# Side-chain choices for a nanobody against a phosphotransferase EIIB protein

An isoleucine on a loop, just past a short helical stretch, is the landmark of this site. It belongs to the target, a phosphotransferase system EIIB component type 2/3 domain-containing protein from Lactobacillales.

Target sequence: MKIILVCCGSGVATSPQVANKINDFLADKELDDVVQAEPHPVETAKSRIETNPNIIVYVGIAPADDDLRETIEENNVTEIVGVPWLTGIGENEANAKVLAAVELATQKPTQ

Starting nanobody (VHH): EVQLVESGGGLVQPGGSLTLSCAASGFTSEVYFDAWYRQAPGKKRELVAGIAREGKIIYMDSVKGRFTISRDNAKNSVYLQMNSLRAEDTAVYYCARWELDDDTGWEEWHWGQGTLVTVSS

Predicted structure:
């Protein structure tokens, strides 16, 4: 099971909302048996990415800082901004980035 | 030509209040999210509060009930009212705007210069 790591801050309210929106989209695309979004505190993101190779995407409410971004890049994780899933605006573009990242990580053609 | 200009930081005693202001200019996108972030020494930058153009508001848990974000569209300004301040609120506070051009899919973050808030006896 591949993981989309959702870290929208130390608070838990927005991360579960974003994760649910992403998981609904994945289910609609019949990808929910391949990948799922999981909400976690931003403070845990570096350690999780370093120790779990199934994490393929990082979703944050803000750009990752330099230290986290280095970890993201070193582990071939795709960074996506999660604001569209909170606002509903630009959500199609954000979902397209999710599909592209899933294809890259699983090498599954998306035709 | 886009600008975010912060003001209102300073020294305050625990339990005190401050209002941060952020004036935005030069922005043309219809899709945006305004936010206050903060960074304490040795800590990661974290979202404090945000407000989308359509009015949806987000707070981090530790400030909920103490801080209030608001926007004045006529002045193109975003405010953070901080009440019941604590030592752990000491940080540089940054105004930020995330923009999306929904015609092209371009997105961009813009940041202010930061304003220091110190909560100390």
């Amino acid at each position: 099971m591949k993981i989309i790591l959702v870290c929208c801050g130390s608070g838990v309210a927005t991360s579960p909302q974003v994760a649910n929106k992403i998981n609904d989209f994945l289910a609609d695309k019949e990808l929910d048996d391949v990948v799922q979004a999981e909400p976690h505190p931003v403070e845990t993101a570096k350690s999780r990415i370093e120790t779990n190779p199934n994490i393929i995407v990082y979703v944050g409410i803000a750009p990752a800082d330099d230290d986290l971004r280095e970890t993201i890049e070193e582990n071939n994780v795709t960074e996506i901004v999660g604001v569209p899933w909170l606002t509903g605006i630009g959500e199609n573009e954000a979902n397209a980035k999710v599909l592209a990242a899933v294809e890259l990580a699983t090498q599954k053609p998306t035709q | 030509e886009v600008q975010l200009v912060e003001s209102g930081g300073g020294l305050v005693q625990p339990g005190g209040s401050l209002t941060l202001s952020c004036a935005a200019s030069g922005f043309t996108s219809e899709v945006y999210f305004d936010a206050w972030y903060r960074q304490a020494p040795g800590k990661k930058r974290e979202l404090v509060a945000g407000i989308a153009r359509e009015g949806k508001i987000i707070y981090m848990d530790s400030v909920k009930g103490r801080f209030t974000i608001s926007r004045d569209n006529a002045k193109n300004s975003v405010y953070l009212q901080m009440n019941s301040l604590r030592a752990e609120d000491t940080a540089v506070y940054y105004c930020a705007r995330w923009e999306l051009d929904d015609d092209t899919g371009w997105e961009e973050w813009h940041w202010g210069q930061g304003t220091l808030v110190t909560v100390s006896s």

All structures and rankings here came from predictions of the interface, and none was checked by experiment. Numbering runs sequentially along each chain and follows no antibody scheme. Each round mutated the parent sequence, meaning the best binder up to that point, and was compared with it.

## Round 1: F33S+K56Y

F33S+K56Y ranked far lower than the parent sequence. Beforehand, F33 in CDR1 lay against target I61 and V83, and K56 in CDR2 hydrogen-bonded to the backbone of target L86. The variant could not be placed reliably on the target. Losing either the ring or the amine could have hurt, and this round did not separate the two.

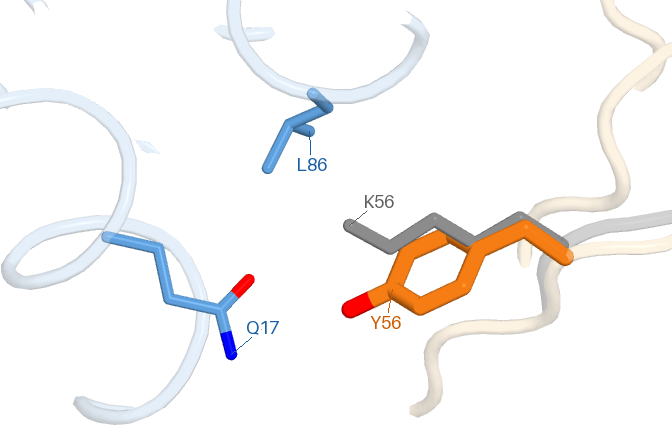
K56Y laid onto the parent's pose near target Q17 and L86, with the old side chain gray, the new one orange and target residues blue. In every panel, a dashed line is a polar contact in that particular model; some don't hold up in repeat predictions, and the text doesn't count them.

## Round 2: W109F

W109F ranked higher and was carried forward. The CDR3 tryptophan had touched target I61, A62 and P63, and phenylalanine kept A62 and P63. Binder K44 gained target V42 and binder W111 gained target A62, while binder W98 lost target V81. The smaller ring may have let its neighbours settle better around this target loop.

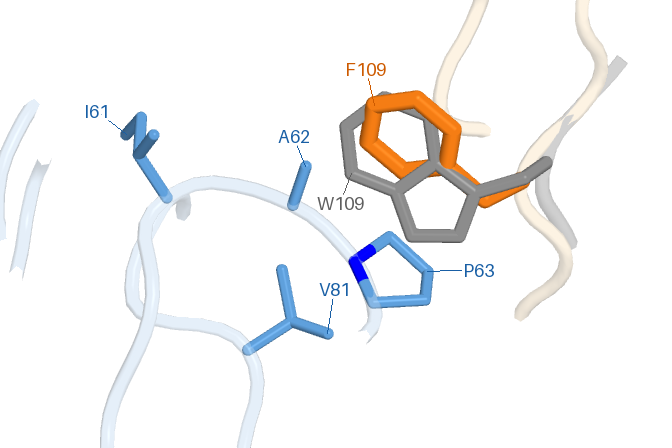
W109F beside target I61, A62, P63 and V81.

## Round 3: W98V

With W98V, the design ranked lower. This CDR3 tryptophan had spanned target V83, P84 and I89, whereas valine found no lasting contact, and binder W111 also lost target A62. Valine is hydrophobic too, but it was probably too short to reach the patch.

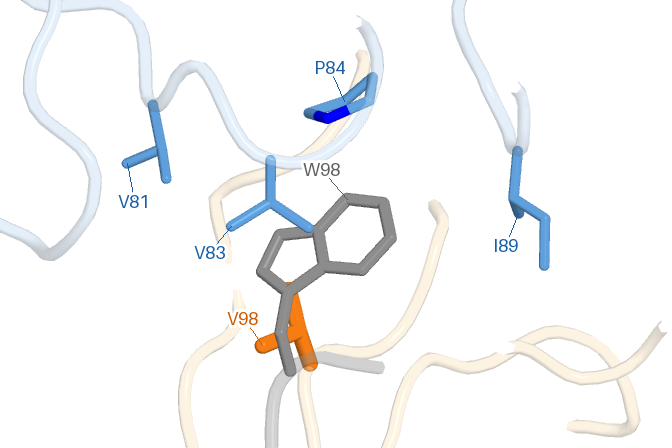
W98V with target V81, V83, P84 and I89.

## Round 4: A52T

A52T moved the design up the ranking and joined the parent sequence. Alanine at this CDR2 position had only grazed target I89, while threonine rested against both T87 and I89. Its short branched side chain plausibly filled a small gap.

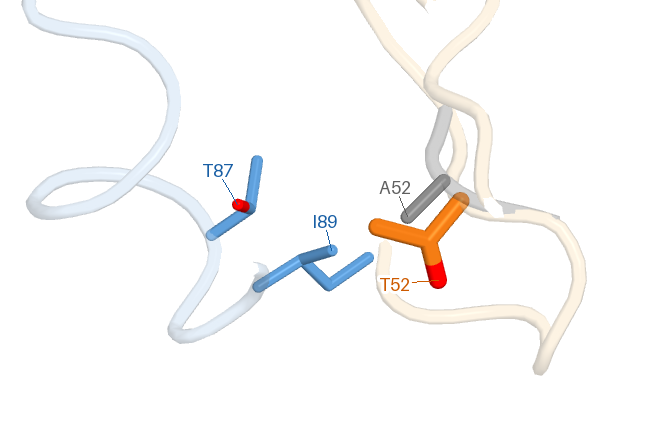
A52T next to target T87 and I89.

## Round 5: K56R

K56R left the ranking about where it was, so lysine stayed. In this parent, binder K56 leaned on target T87 and hydrogen-bonded to its backbone. Arginine kept the bond but lost the packing, which suggests that either long, positively charged donor could serve.

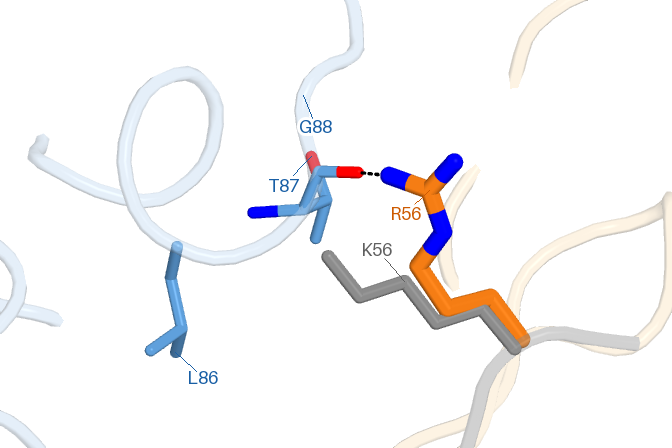
K56R near target L86, T87 and G88.

## Round 6: V31S+L100F

V31S+L100F ranked higher, and both mutations were kept. In CDR1, position 31 only brushed target I89, before and after. In CDR3, leucine had hardly reached target G90, but phenylalanine lay across I89, G90 and E93. Binder K56 lost its hydrogen bond to the backbone of target T87.

Glycine leaves its backbone open to a flat ring, which makes F100 the likelier contributor, though this round alone could not assign credit.

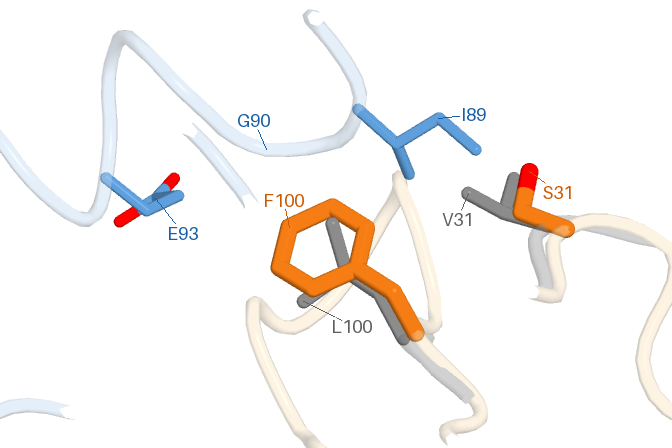
V31S and L100F with target I89, G90 and E93.

## Round 7: W98M

The W98M variant ranked lower. Methionine kept target V83 and P84 but traded I89 for V81. Nearby, binder F100 gained target P84 and lost E93, and binder F109 lost target A62 and V83. Taken with W98V, this suggests that tryptophan's broad, rigid ring both covered the patch and supported the surrounding binder residues.

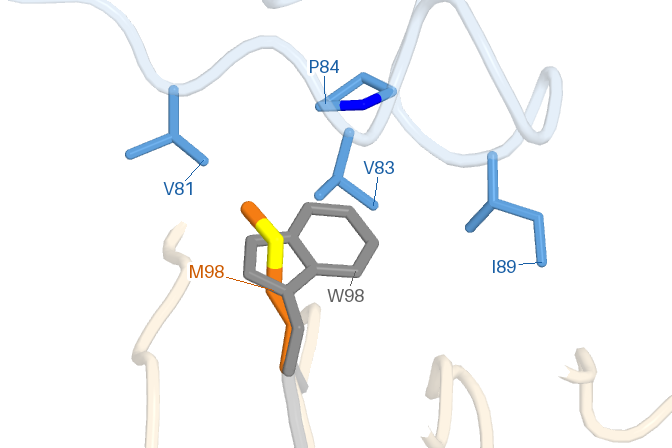
W98M beside target V81, V83, P84 and I89.

## Round 8: Y32K

Y32K ranked below the parent sequence. The CDR1 tyrosine had only skimmed target I89. Lysine made fuller contact with it, but binder F100 lost its own contact with that isoleucine. A flexible, charged chain may have been a poor substitute for a ring on this hydrophobic surface.

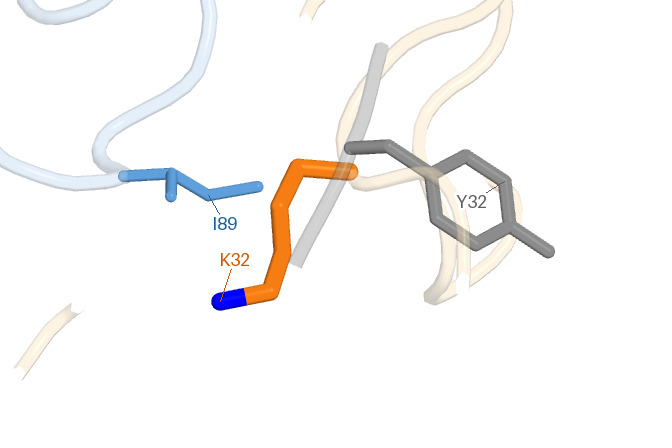
Y32K next to target I89.

## Round 9: F33Q

F33Q sent the design far down the ranking. The phenylalanine had been sitting on target V83 and T87, and with glutamine no dependable binding arrangement was predicted. A polar amide probably could not replace the nonpolar ring, so F33S alone might also have accounted for round 1.

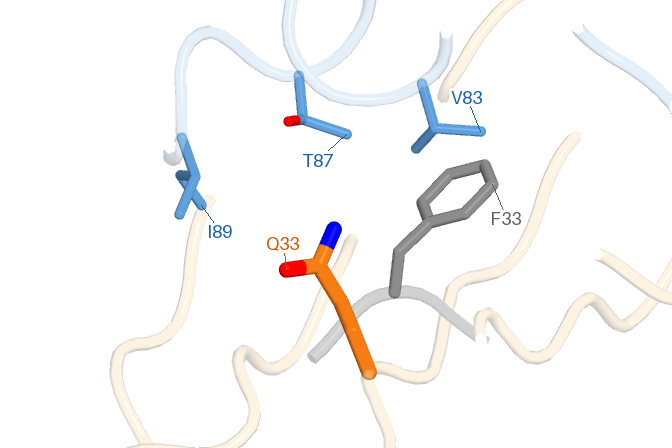
F33Q with target V83, T87 and I89.

## Round 10: I58W

I58W ranked far lower. The CDR2 isoleucine had touched target L86, and tryptophan kept that contact while adding target T14. The contacts do not explain the drop, although the large ring may have been hard to accommodate.

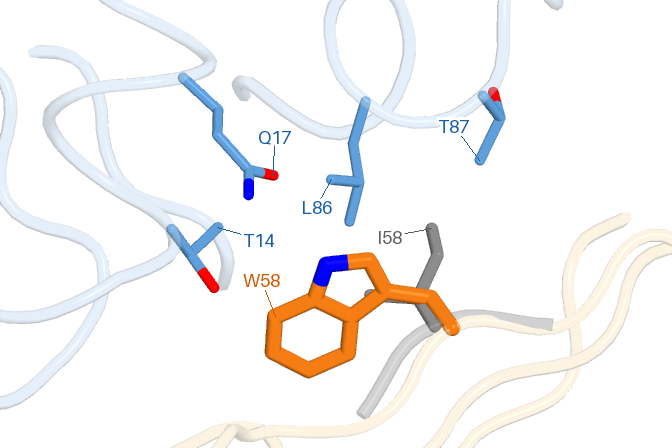
I58W among target T14, Q17, L86 and T87.

## Round 11: I58T

I58T ranked about level with the parent sequence and was not adopted. Threonine met target L86, as isoleucine had. Both branch at the beta carbon, so compact shape may have mattered more here than hydrophobicity, which would also fit the tryptophan result.

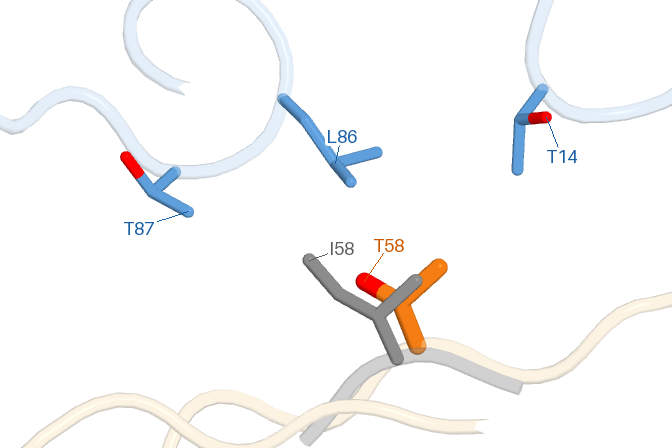
I58T near target T14, L86 and T87.

## Round 12: W106E

W106E ranked higher and became part of the parent sequence. Neither side chain at this CDR3 position made consistent contact with the target. Elsewhere, binder E107 gained target V81 and binder W111 gained target P63, while binder Y37 stopped packing against target I61 and binder F109 lost target A62 and V83. These mixed shifts offer no clear explanation, though an indirect effect on the shape of CDR3 is possible.

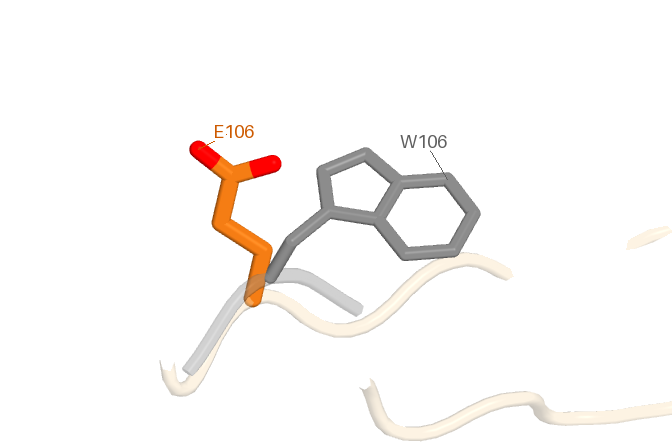
W106E, with no target residue close enough to draw.

## Round 13: F33Y

With F33Y, the design ranked far lower. Tyrosine touched target V83 and T87, just as phenylalanine had. Binder Y37 regained target I61, and binder F109 and W111 regained target A62, but the contacts gained in round 12 disappeared. The added hydroxyl may have been crowded or buried without a partner, consistent with the poor showing of the other polar residues at this position.

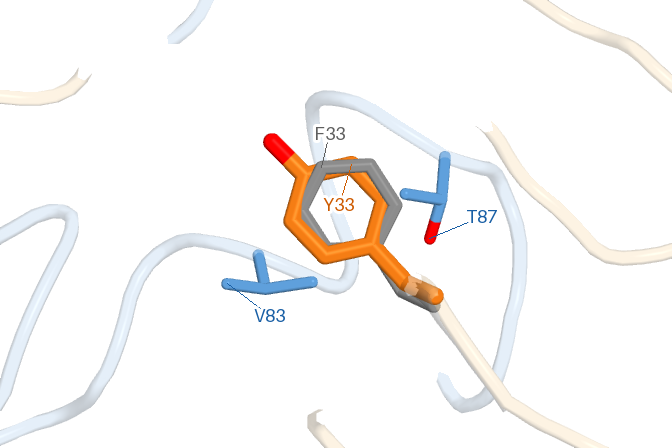
F33Y beside target V83 and T87.

## Round 14: S31E

S31E made no real difference to the ranking, and serine remained. Glutamate only brushed target I89, like serine and valine before it. This position probably lay far enough out on the rim to leave a charge in solvent.

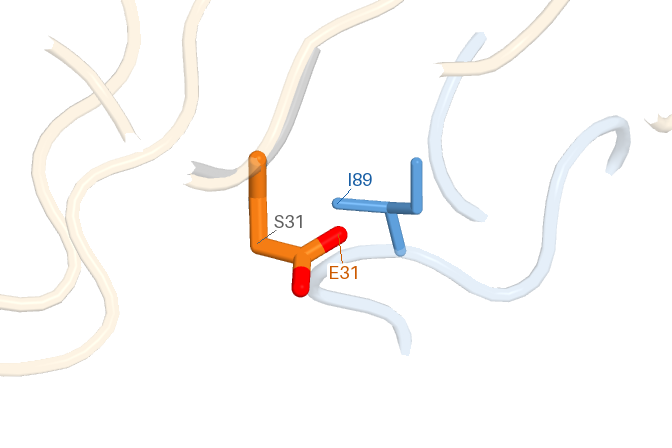
S31E near target I89.

## Round 15: F100L

The reversion F100L ranked lower. Leucine held on to target I89 but gave up G90 and E93. Binder F109 gained target V83, and binder E107 lost target V81. Because position 100 changed alone, this supported the idea that the ring had contributed to the gain in round 6.

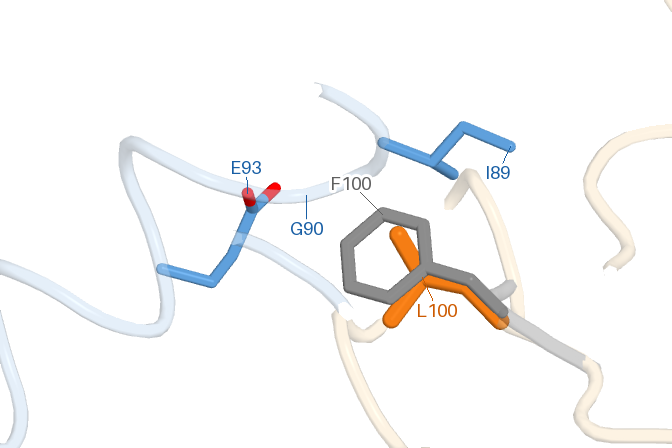
F100L with target I89, G90 and E93.

## Round 16: K56W+F109V

K56W+F109V fell far below the parent sequence. Tryptophan at binder position 56 lay against target L86 and T87 but lacked lysine's hydrogen bond to the L86 backbone. Valine at 109 kept target P63 and lost V81. Binder W98 shifted from target P84 and I89 to P63 and V81, and binder F100 lost target G90. Either mutation, or both, could have caused the fall.

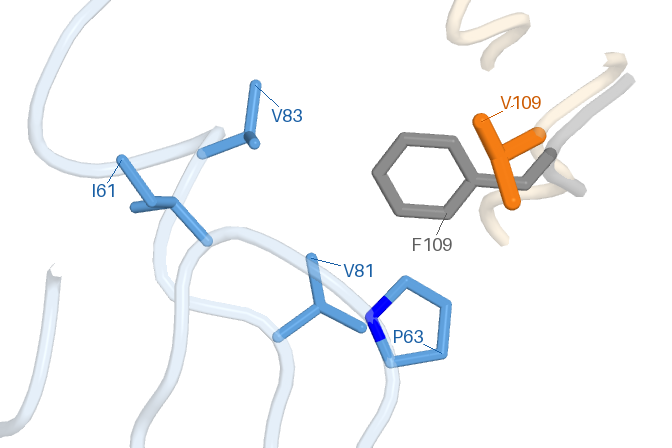
F109V from the double mutant, with target I61, P63, V81 and V83.

## Round 17: F109V

On its own, F109V ranked lower. Where phenylalanine had bridged target P63 and V81, valine scarcely reached P63. Binder W98 again left target P84 and I89 for P63, perhaps moving into the vacated space, and binder F100 again lost target G90. Binder Y37 gained packing on target I61 and binder K56 bonded to the backbone of target T87, evidently without making up the loss. The drop was smaller than in round 16, suggesting that K56W had carried its own cost there.

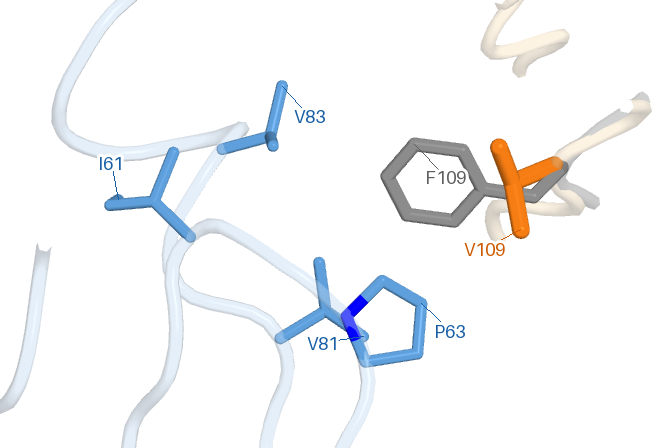
F109V alone, with target I61, P63, V81 and V83.

## What this target wants from a binder

The best design overall came from round 12. It carried V31S+A52T+L100F+W106E+W109F, ranked far higher than the start and had a confidently predicted interface.

Final sequence: EVQLVESGGGLVQPGGSLTLSCAASGFTSESYFDAWYRQAPGKKRELVAGITREGKIIYMDSVKGRFTISRDNAKNSVYLQMNSLRAEDTAVYYCARWEFDDDTGEEEFHWGQGTLVTVSS

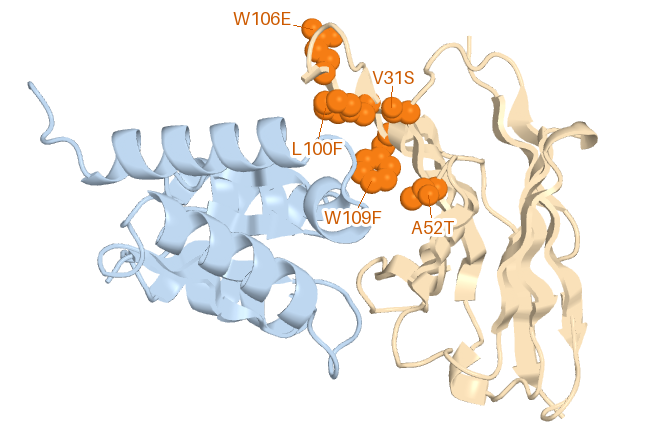
The whole final complex, with the target pale blue, the binder pale orange and the side chains that differ from the start as orange spheres.

The predictions favored a set of aromatic rings, each sized to its part of a largely hydrophobic surface. Binder F33 sat on target V83 and T87, and binder W98 covered target V83, P84 and I89. Binder F100 lay over target I89, G90 and E93, and binder F109 bridged target P63 and V81. Beside these, compact branched residues suited the target's L86 to I89 stretch: threonine at binder position 52, and isoleucine or threonine at 58.

Around that core, lysine or arginine at binder position 56 supplied a hydrogen bond to the target backbone. The model also held salt bridges from binder K44 to target D65 and from binder E107 to target K97, along with hydrogen bonds from binder Y37 and E46 to the backbones of target I61 and S10. Those four binder positions were never varied, so their importance is untested. Position 31 accepted serine or glutamate, and glutamate was preferred to tryptophan at 106.

The predictions argued most strongly against polar groups at binder position 33, even tyrosine's hydroxyl, and against tryptophan at 58. They also disfavored lysine at 32, probably tryptophan at 56, and smaller nonaromatic replacements for the rings at 98, 100 and 109.